Substitutions in an antibody Fv designed against a Pseudomonas MGMT family protein

The target is an MGMT family protein from Pseudomonas sp., possibly a single domain of it. Its site is a mostly helical surface with adjoining loops, where several arginines lie alongside leucines and tryptophans.

Target sequence: MTEHPTACDDPPHPSPAEIRRTALYLTLHQVPQGKVVSYGELAAMAGLGRAARWVGRLLSQLPHDTTLPWHRVLGAGGRISLPAGTASGDEQRARLRAEGVTVSNNRVDIRRHGWRPIEHSG

Starting Fv: VH: QVQLVQSGAEVVKPGASVKVSCKASGYTDDNIEFHWVRQAPGQGLEWIGSIDYGKGETNYAQKFQGRATLTVDTSISTAYMELSRLRSDDTAVYYCTRLHYGPLEILDVWGKGTTVTVSS VL: DIVMTQTPLSLSVTPGQPASISCKSSQSLVDEDGFTIFSWYLQKPGQSPQSLIYKVSSRSSGVPDRFSGSGSGTDFTLKISRVEAEDVGVYYCGQLNLNPGTFGSGTKVEIK

Folding the sequences together gives this model.
């Protein structure tokens, strides 16, 4: 039932915004170790229309202790969005390298490390 | 290190237009926004509008709707603000600022401002 | 338009003493996607504004831990635990998330 979420005896229905957030989180959770996606690709895989900017805003709101693999999300062409020398930017680079991802000139080789979900989906 | 370099000061007559540029050095991506904010002499900050760097979607404060035009040229990493039908009360310092939405952080950078003086 | 009301409009503070600035919005700053992007900015004399606090309580890079932000809904507070000479300037609250973006009128902080 897709009725109003304020019904006292029924569990609330998620808002459209909650549905979009959940879809993104589920998609992000599926990005495998050693693979990367762009902000725009992640949005498209999650079925979201408006795309890279909204994903970036959502990721900026993640709690510092999140277990979601935020470090696997990059800019277009494999560019790392967070600058080297920042705490989160250095952590992103370190996590990627620990997963066997080569980081060179602020970029990842997306031919080698780009995620193609059909290869990894059940 | 990211910097925003704005075009130089302008002195213009009432009724004219001005176009201020804001060139981003360093990294740019589809997950950034440029915002334009002005500050009249002795006054606070006033938001003019924003533009999505990658897709060029714009938003304007109602006061500036129809007078302000925001554009980007991604080939040279430059945002522009054009303000038309200028009046003396448009005299202000015009700032560009860039918001970059990355994992766990929002990074901002402010330009040094462009003084626009509207003088008869 | 969302009105951001800052109080006080000016503070004169003895070095080493705390300061507190309030910002109240005319409506909730939580958008339909659950984002709350409320920020504090400092404009030092002769400079452009710089970000101090984003997402209500997160310190921007390089901002000392004597600055803290708090609040929810419509009521937000910036605290400086021990004011130093370098903290002089005009502090603005602002939101750039809900269109149109809006700023408070500013709080001038001076050393007594």

All structures and effects on binding come from computation, and none has been tested experimentally. Numbering runs sequentially along each chain rather than following an antibody scheme. Binder residues are marked heavy-chain or light-chain, and all others belong to the target. Each mutant is made from the template, the best design so far, and compared with it.

1. With heavy-chain Y101P and light-chain I37L in place, predicted binding is far worse. In the template, heavy-chain Tyr101 of CDR-H3 lies against Gly56, Arg57 and Ser60, while light-chain Ile37 of CDR-L1 only grazes Arg57 and Gln61. Proline removes the aromatic ring and constrains the backbone, which may upset the loop. The mutant cannot be placed reliably, however, and neither substitution is isolated.

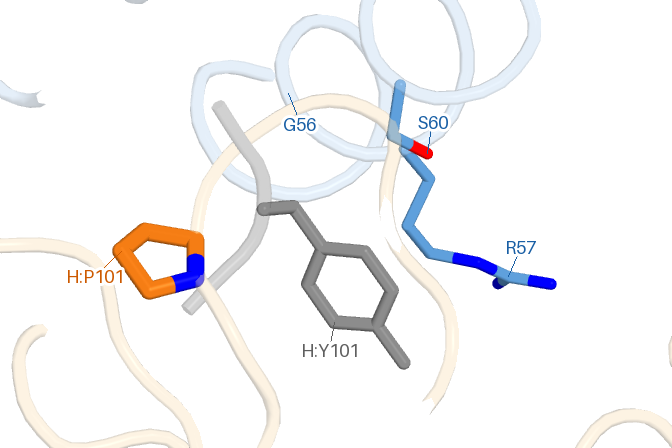
Heavy-chain Y101P overlaid on the template's pose near Gly56, Arg57 and Ser60, with the old side chain gray, the new one orange and target residues blue. Here and below, any dashes link polar atoms that lie close in one sampled model; the discussion ignores those that don't recur across predictions.

2. According to the prediction, the light-chain K55Y/N97E mutant binds worse than the template. In CDR-L2, light-chain Lys55 hydrogen-bonds to the Ser60 backbone; tyrosine bonds to Arg57 instead, still touching Gln61. In CDR-L3, glutamate turns the hydrogen bond from light-chain Asn97 to Arg57 into a salt bridge. Light-chain Glu32 loses its bridge to Arg20, so the new bonds may not repay those given up.

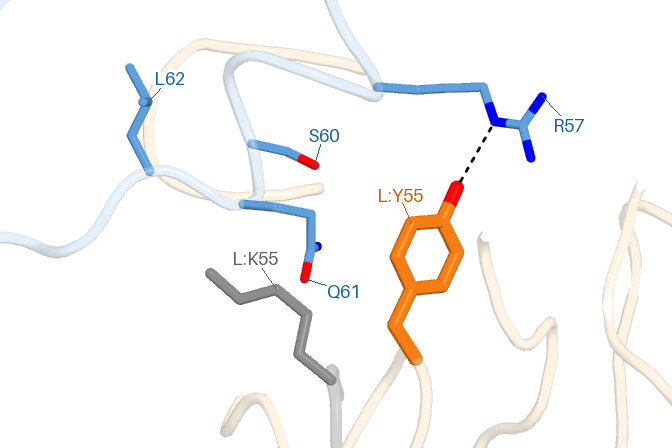
Light-chain K55Y with Arg57, Ser60, Gln61 and Leu62.

3. Checked in silico, heavy-chain L104Q with light-chain F35E looks like a large downgrade. Heavy-chain Leu104 of CDR-H3 bonds backbone to backbone with Leu59 and rests against Leu62 and Trp70. Glutamine keeps these contacts and adds hydrogen bonds to Ser88 and the Pro63 backbone. In CDR-L1, light-chain Phe35 covers Leu58 and Gln61, but glutamate reaches only Gln61. Both substitutions put polar groups where hydrophobic packing had been, a likely cost.

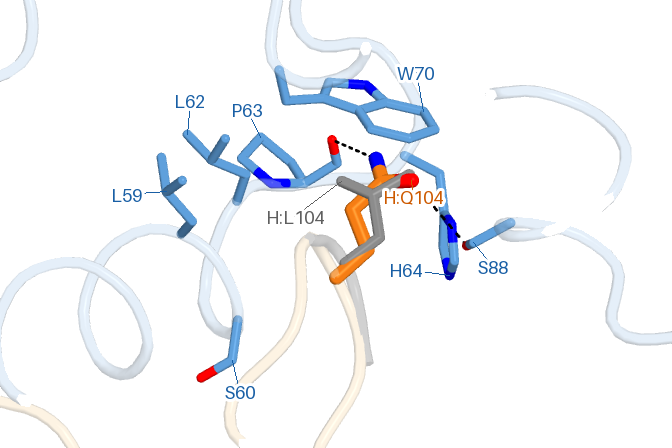
Heavy-chain L104Q with Leu59, Leu62, Pro63, Trp70 and Ser88.

4. With light-chain N97D, predicted binding is about the same. The hydrogen bond to Arg57 becomes a salt bridge. That arginine already pairs with light-chain Asp31, so another carboxylate may add little. The template keeps asparagine.

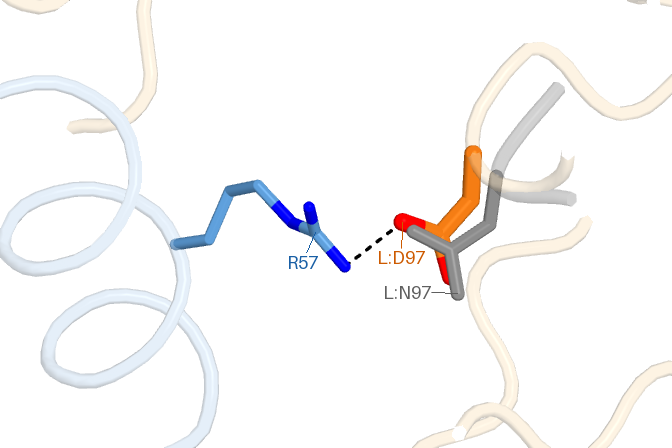
Light-chain N97D with Arg57.

5. The mutant carrying heavy-chain L104S and light-chain F35M is predicted to bind far worse. Serine loses the backbone bond to Leu59 and the packing with Leu62 and Trp70, making only glancing contact. Methionine touches Arg57 and Gln61 but leaves Leu58. Both hydrophobic contacts are again disturbed, and their shares of the loss cannot be separated.

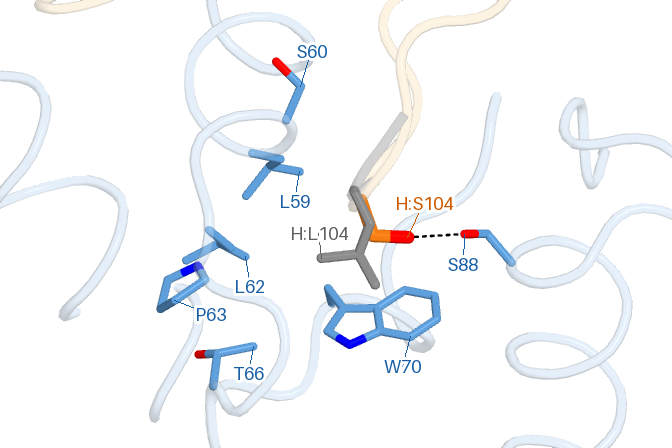
Heavy-chain L104S with Leu59, Ser60, Leu62 and Trp70.

6. In silico, heavy-chain N31T/P103F comes out as a large step down. In the template, heavy-chain Asn31 of CDR-H1 touches Tyr39, and heavy-chain Pro103 of CDR-H3 sits against Trp70 and Leu82. Phenylalanine may be too bulky there, or the loop may need proline's rigidity. With no dependable model of this complex, the cause stays open.

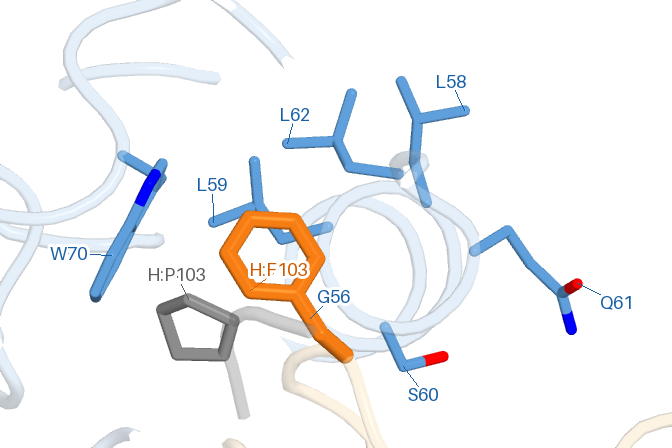
Heavy-chain P103F overlaid on the template's pose near Leu59, Ser60, Leu62 and Trp70.

7. With heavy-chain D29E/L104F in place, the Fv is expected to bind better. Phenylalanine keeps leucine's contacts and extends to Pro63, His64 and Thr66, suggesting that a broad ring fills this recess more completely. In CDR-H1, aspartate hardly reaches the target, whereas the longer glutamate meets Gly75 and hydrogen-bonds to Ser81. Light-chain Asp33 loses bonds to Arg20 and Arg21. Either substitution could drive the gain, and both enter the template.

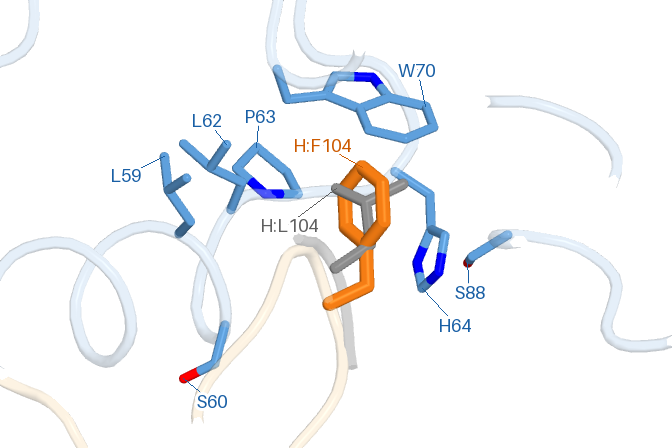
Heavy-chain L104F with Leu59, Leu62, Pro63, His64 and Trp70.

8. The prediction puts heavy-chain N31P/F104G far below the template. Glycine makes backbone bonds to Leu59 and Ser60 but gives up all the ring's packing. Proline keeps asparagine's contact with Tyr39 and trades Ala52 for Arg53 and Gly56. Heavy-chain Glu29 shifts from Ser81 to a salt bridge with Arg79. The emptied recess is a likely cause, though proline may also strain CDR-H1.

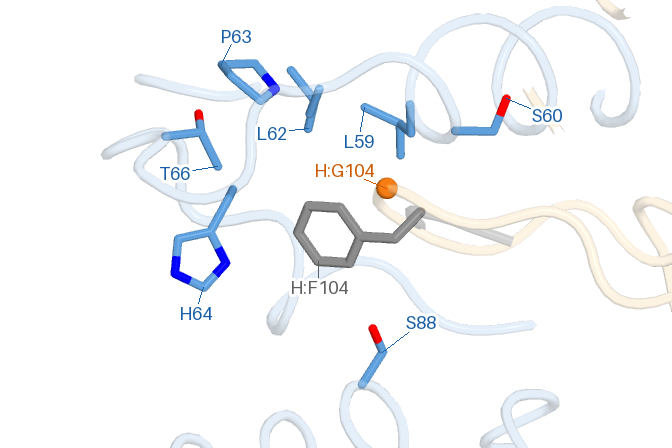
Heavy-chain F104G with Leu59, Ser60, Leu62, Pro63, His64 and Thr66.

9. Modelled together, heavy-chain E33D and light-chain I37Y look like an upgrade. In CDR-H1, the shorter aspartate preserves glutamate's packing and salt bridge with Arg53. Light-chain Ile37 touches Arg57; tyrosine also reaches Gln61 and hydrogen-bonds to the Arg57 backbone. Wider coverage of this helix could explain the gain, although the pair is not separated. Both are carried forward.

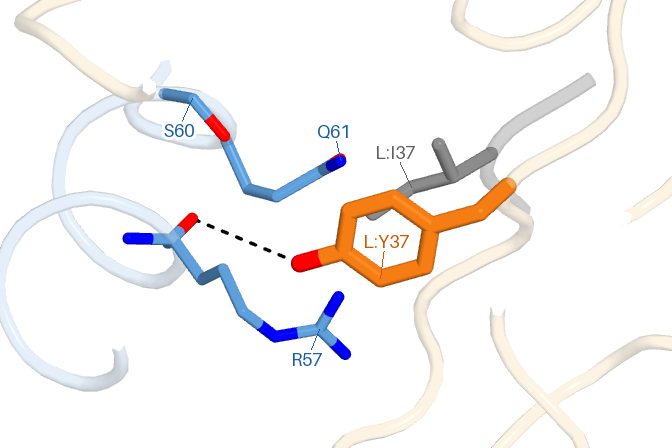
Light-chain I37Y with Arg57, Ser60 and Gln61.

10. With light-chain D31Y/E32H, computed binding is worse. These CDR-L1 acids form salt bridges, light-chain Asp31 with Arg57 and light-chain Glu32 with Arg20. Their replacements only brush Arg57 and Ala17, respectively, and neighboring light-chain Asp33 loses its bridge to Arg21. This basic patch appears to favor negative charge over rings.

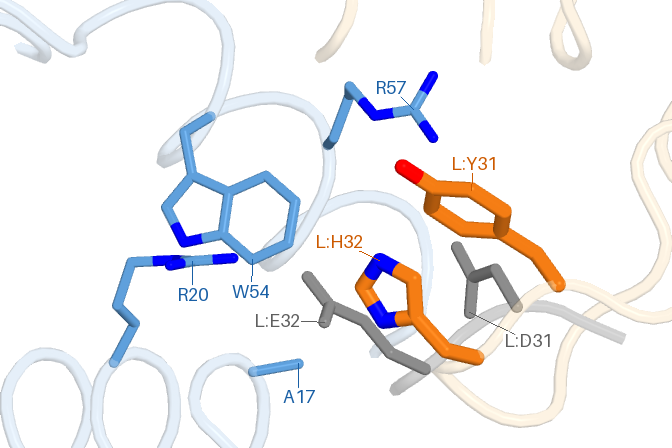
Light-chain D31Y/E32H with Ala17, Arg20, Trp54 and Arg57.

11. According to the prediction, heavy-chain D33Q/F104L binds far worse than the template. Neutral glutamine gives up the salt bridge and scarcely meets Arg53. Leucine retains Leu62 and Trp70 but withdraws from Pro63, His64 and Thr66. Lost charge pairing and reduced packing may both contribute.

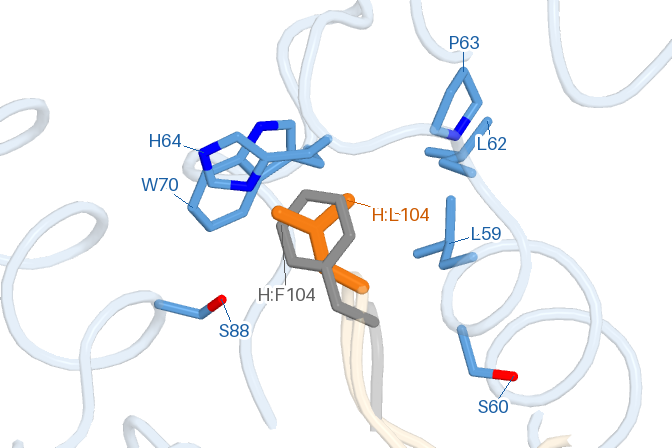
Heavy-chain F104L with Leu59, Leu62, Pro63, His64 and Trp70.

12. Checked in silico, heavy-chain G102L looks like an improvement. Glycine at this CDR-H3 position offers a backbone hydrogen bond to Ser60, while leucine instead lays a side chain against Ser81 and Leu82. Heavy-chain His100 loses its bond to Ser81, so the added nonpolar packing seems to outweigh the lost hydrogen bonds. This gain belongs to a single substitution, which joins the template.

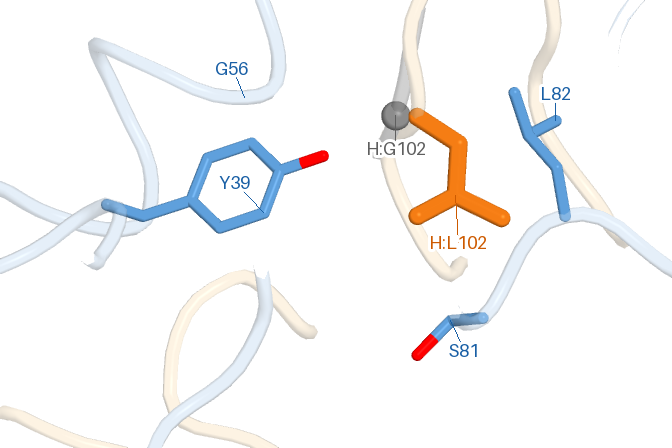
Heavy-chain G102L with Tyr39, Gly56, Ser81 and Leu82.

13. With heavy-chain F104H in place, predicted binding is essentially unchanged. Histidine keeps the Leu59 backbone bond and the packing with Leu62 and Trp70. It loses Pro63, His64 and Thr66 but hydrogen-bonds to Trp70 and the Leu62 backbone. A smaller, polar ring can apparently make up in bonding what it loses in coverage. Phenylalanine stays.

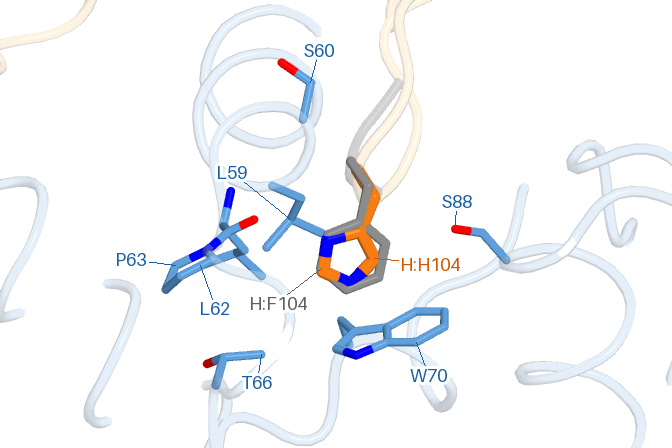
Heavy-chain F104H with Leu59, Leu62, Pro63, Thr66 and Trp70.

14. The mutant with heavy-chain E29D and light-chain F35I is predicted to bind worse. Aspartate keeps glutamate's hydrogen bond to Ser81. Isoleucine holds Gln61 but lacks phenylalanine's contact with Leu58, and light-chain Asp33 moves from Arg21 to Arg57. Loss of Leu58 packing recurs with every replacement of light-chain Phe35, making it a plausible cause, though never an isolated one.

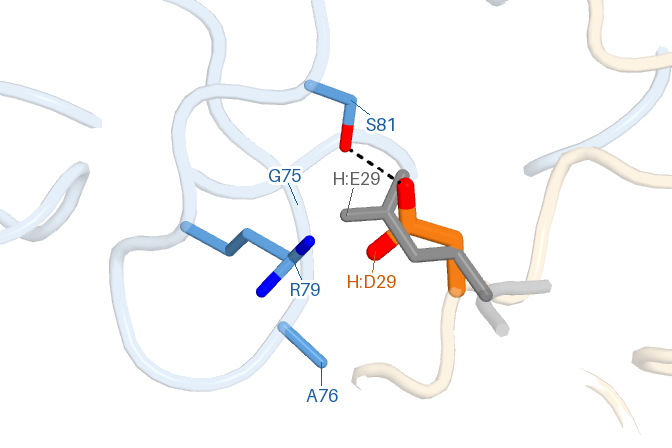
Heavy-chain E29D with Gly75, Ala76, Arg79 and Ser81.

15. In silico, heavy-chain D30T/G54D looks like a wash. In CDR-H1, threonine skims Ala52 and Arg53 just as aspartate does. In CDR-H2, aspartate keeps glycine's backbone bond to Arg50 and adds a salt bridge. The contacts do not explain why this brings no gain. Neither substitution is kept.

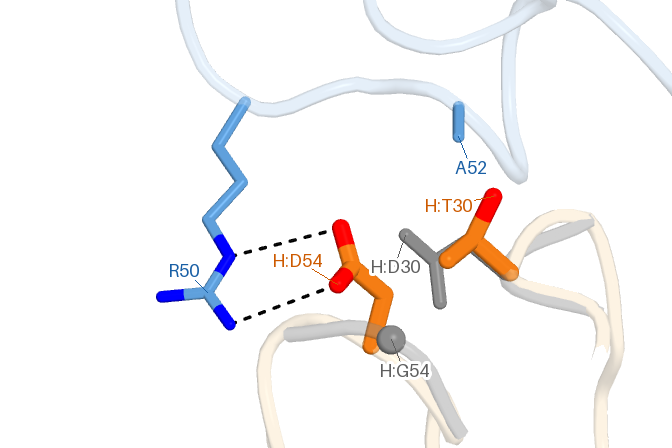
Heavy-chain D30T/G54D with Arg50 and Ala52.

16. With light-chain Y37F, the Fv is expected to bind about as well as the template. Both rings lie against Arg57 and Gln61, and tyrosine shows no hydrogen bond in the current model. The hydroxyl therefore seems dispensable. The template keeps tyrosine.

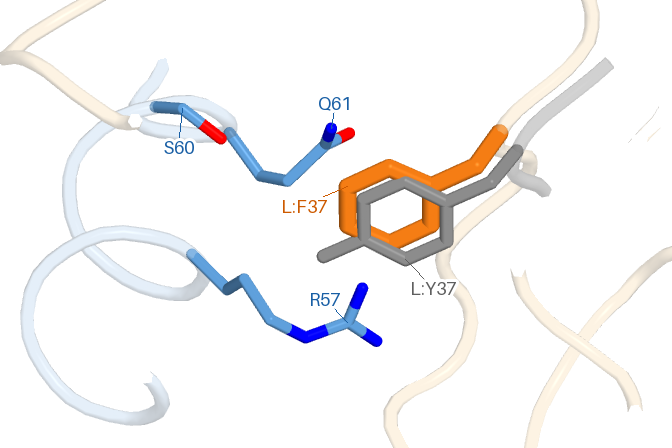
Light-chain Y37F with Arg57, Ser60 and Gln61.

The best design overall is mutant 12, carrying heavy-chain D29E/E33D/G102L/L104F and light-chain I37Y. Its interface is modelled with confidence, and it is predicted to bind far better than the starting Fv.

Final Fv: VH: QVQLVQSGAEVVKPGASVKVSCKASGYTEDNIDFHWVRQAPGQGLEWIGSIDYGKGETNYAQKFQGRATLTVDTSISTAYMELSRLRSDDTAVYYCTRLHYLPFEILDVWGKGTTVTVSS VL: DIVMTQTPLSLSVTPGQPASISCKSSQSLVDEDGFTYFSWYLQKPGQSPQSLIYKVSSRSSGVPDRFSGSGSGTDFTLKISRVEAEDVGVYYCGQLNLNPGTFGSGTKVEIK

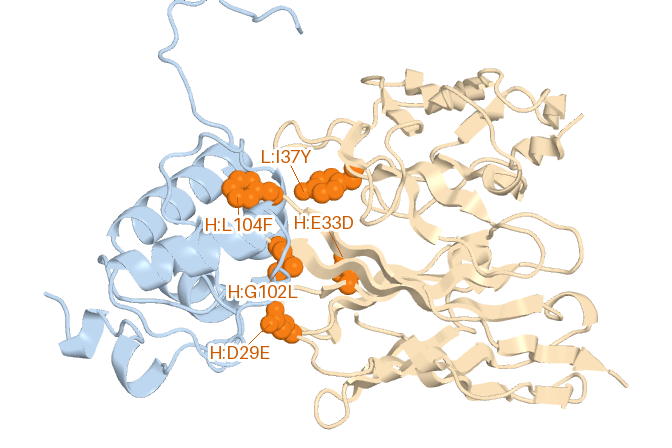
The whole final complex, with the target pale blue, the binder pale orange and side chains that differ from the start as orange spheres.

Against this target, the predictions favor a well-packed CDR-H3 flanked by acidic loops. Heavy-chain position 104 does best with a ring, phenylalanine or histidine, against Leu62 and Trp70, with its backbone bonded to Leu59. Heavy-chain position 102 prefers leucine to glycine beside Leu82. Heavy-chain Tyr101 and Pro103 are best retained, although the evidence comes only from double mutants. In the light chain, the favored designs have phenylalanine at position 35 over Leu58 and either tyrosine or phenylalanine at position 37 over Arg57 and Gln61.

Around this core, the predictions favor acids at heavy-chain position 33, facing Arg53, and at light-chain positions 31 to 33, facing Arg57, Arg20 and Arg21. Heavy-chain Glu29 and light-chain Lys55 supply hydrogen bonds to Ser81 and the Ser60 backbone, respectively. Further salt bridges to Arg50 or Arg57 bring no predicted gain. The changes to avoid, judging from paired substitutions, are removing established charge pairs, putting glycine, serine or glutamine at heavy-chain position 104, uncovering Leu58, and introducing proline at heavy-chain position 31 or 101.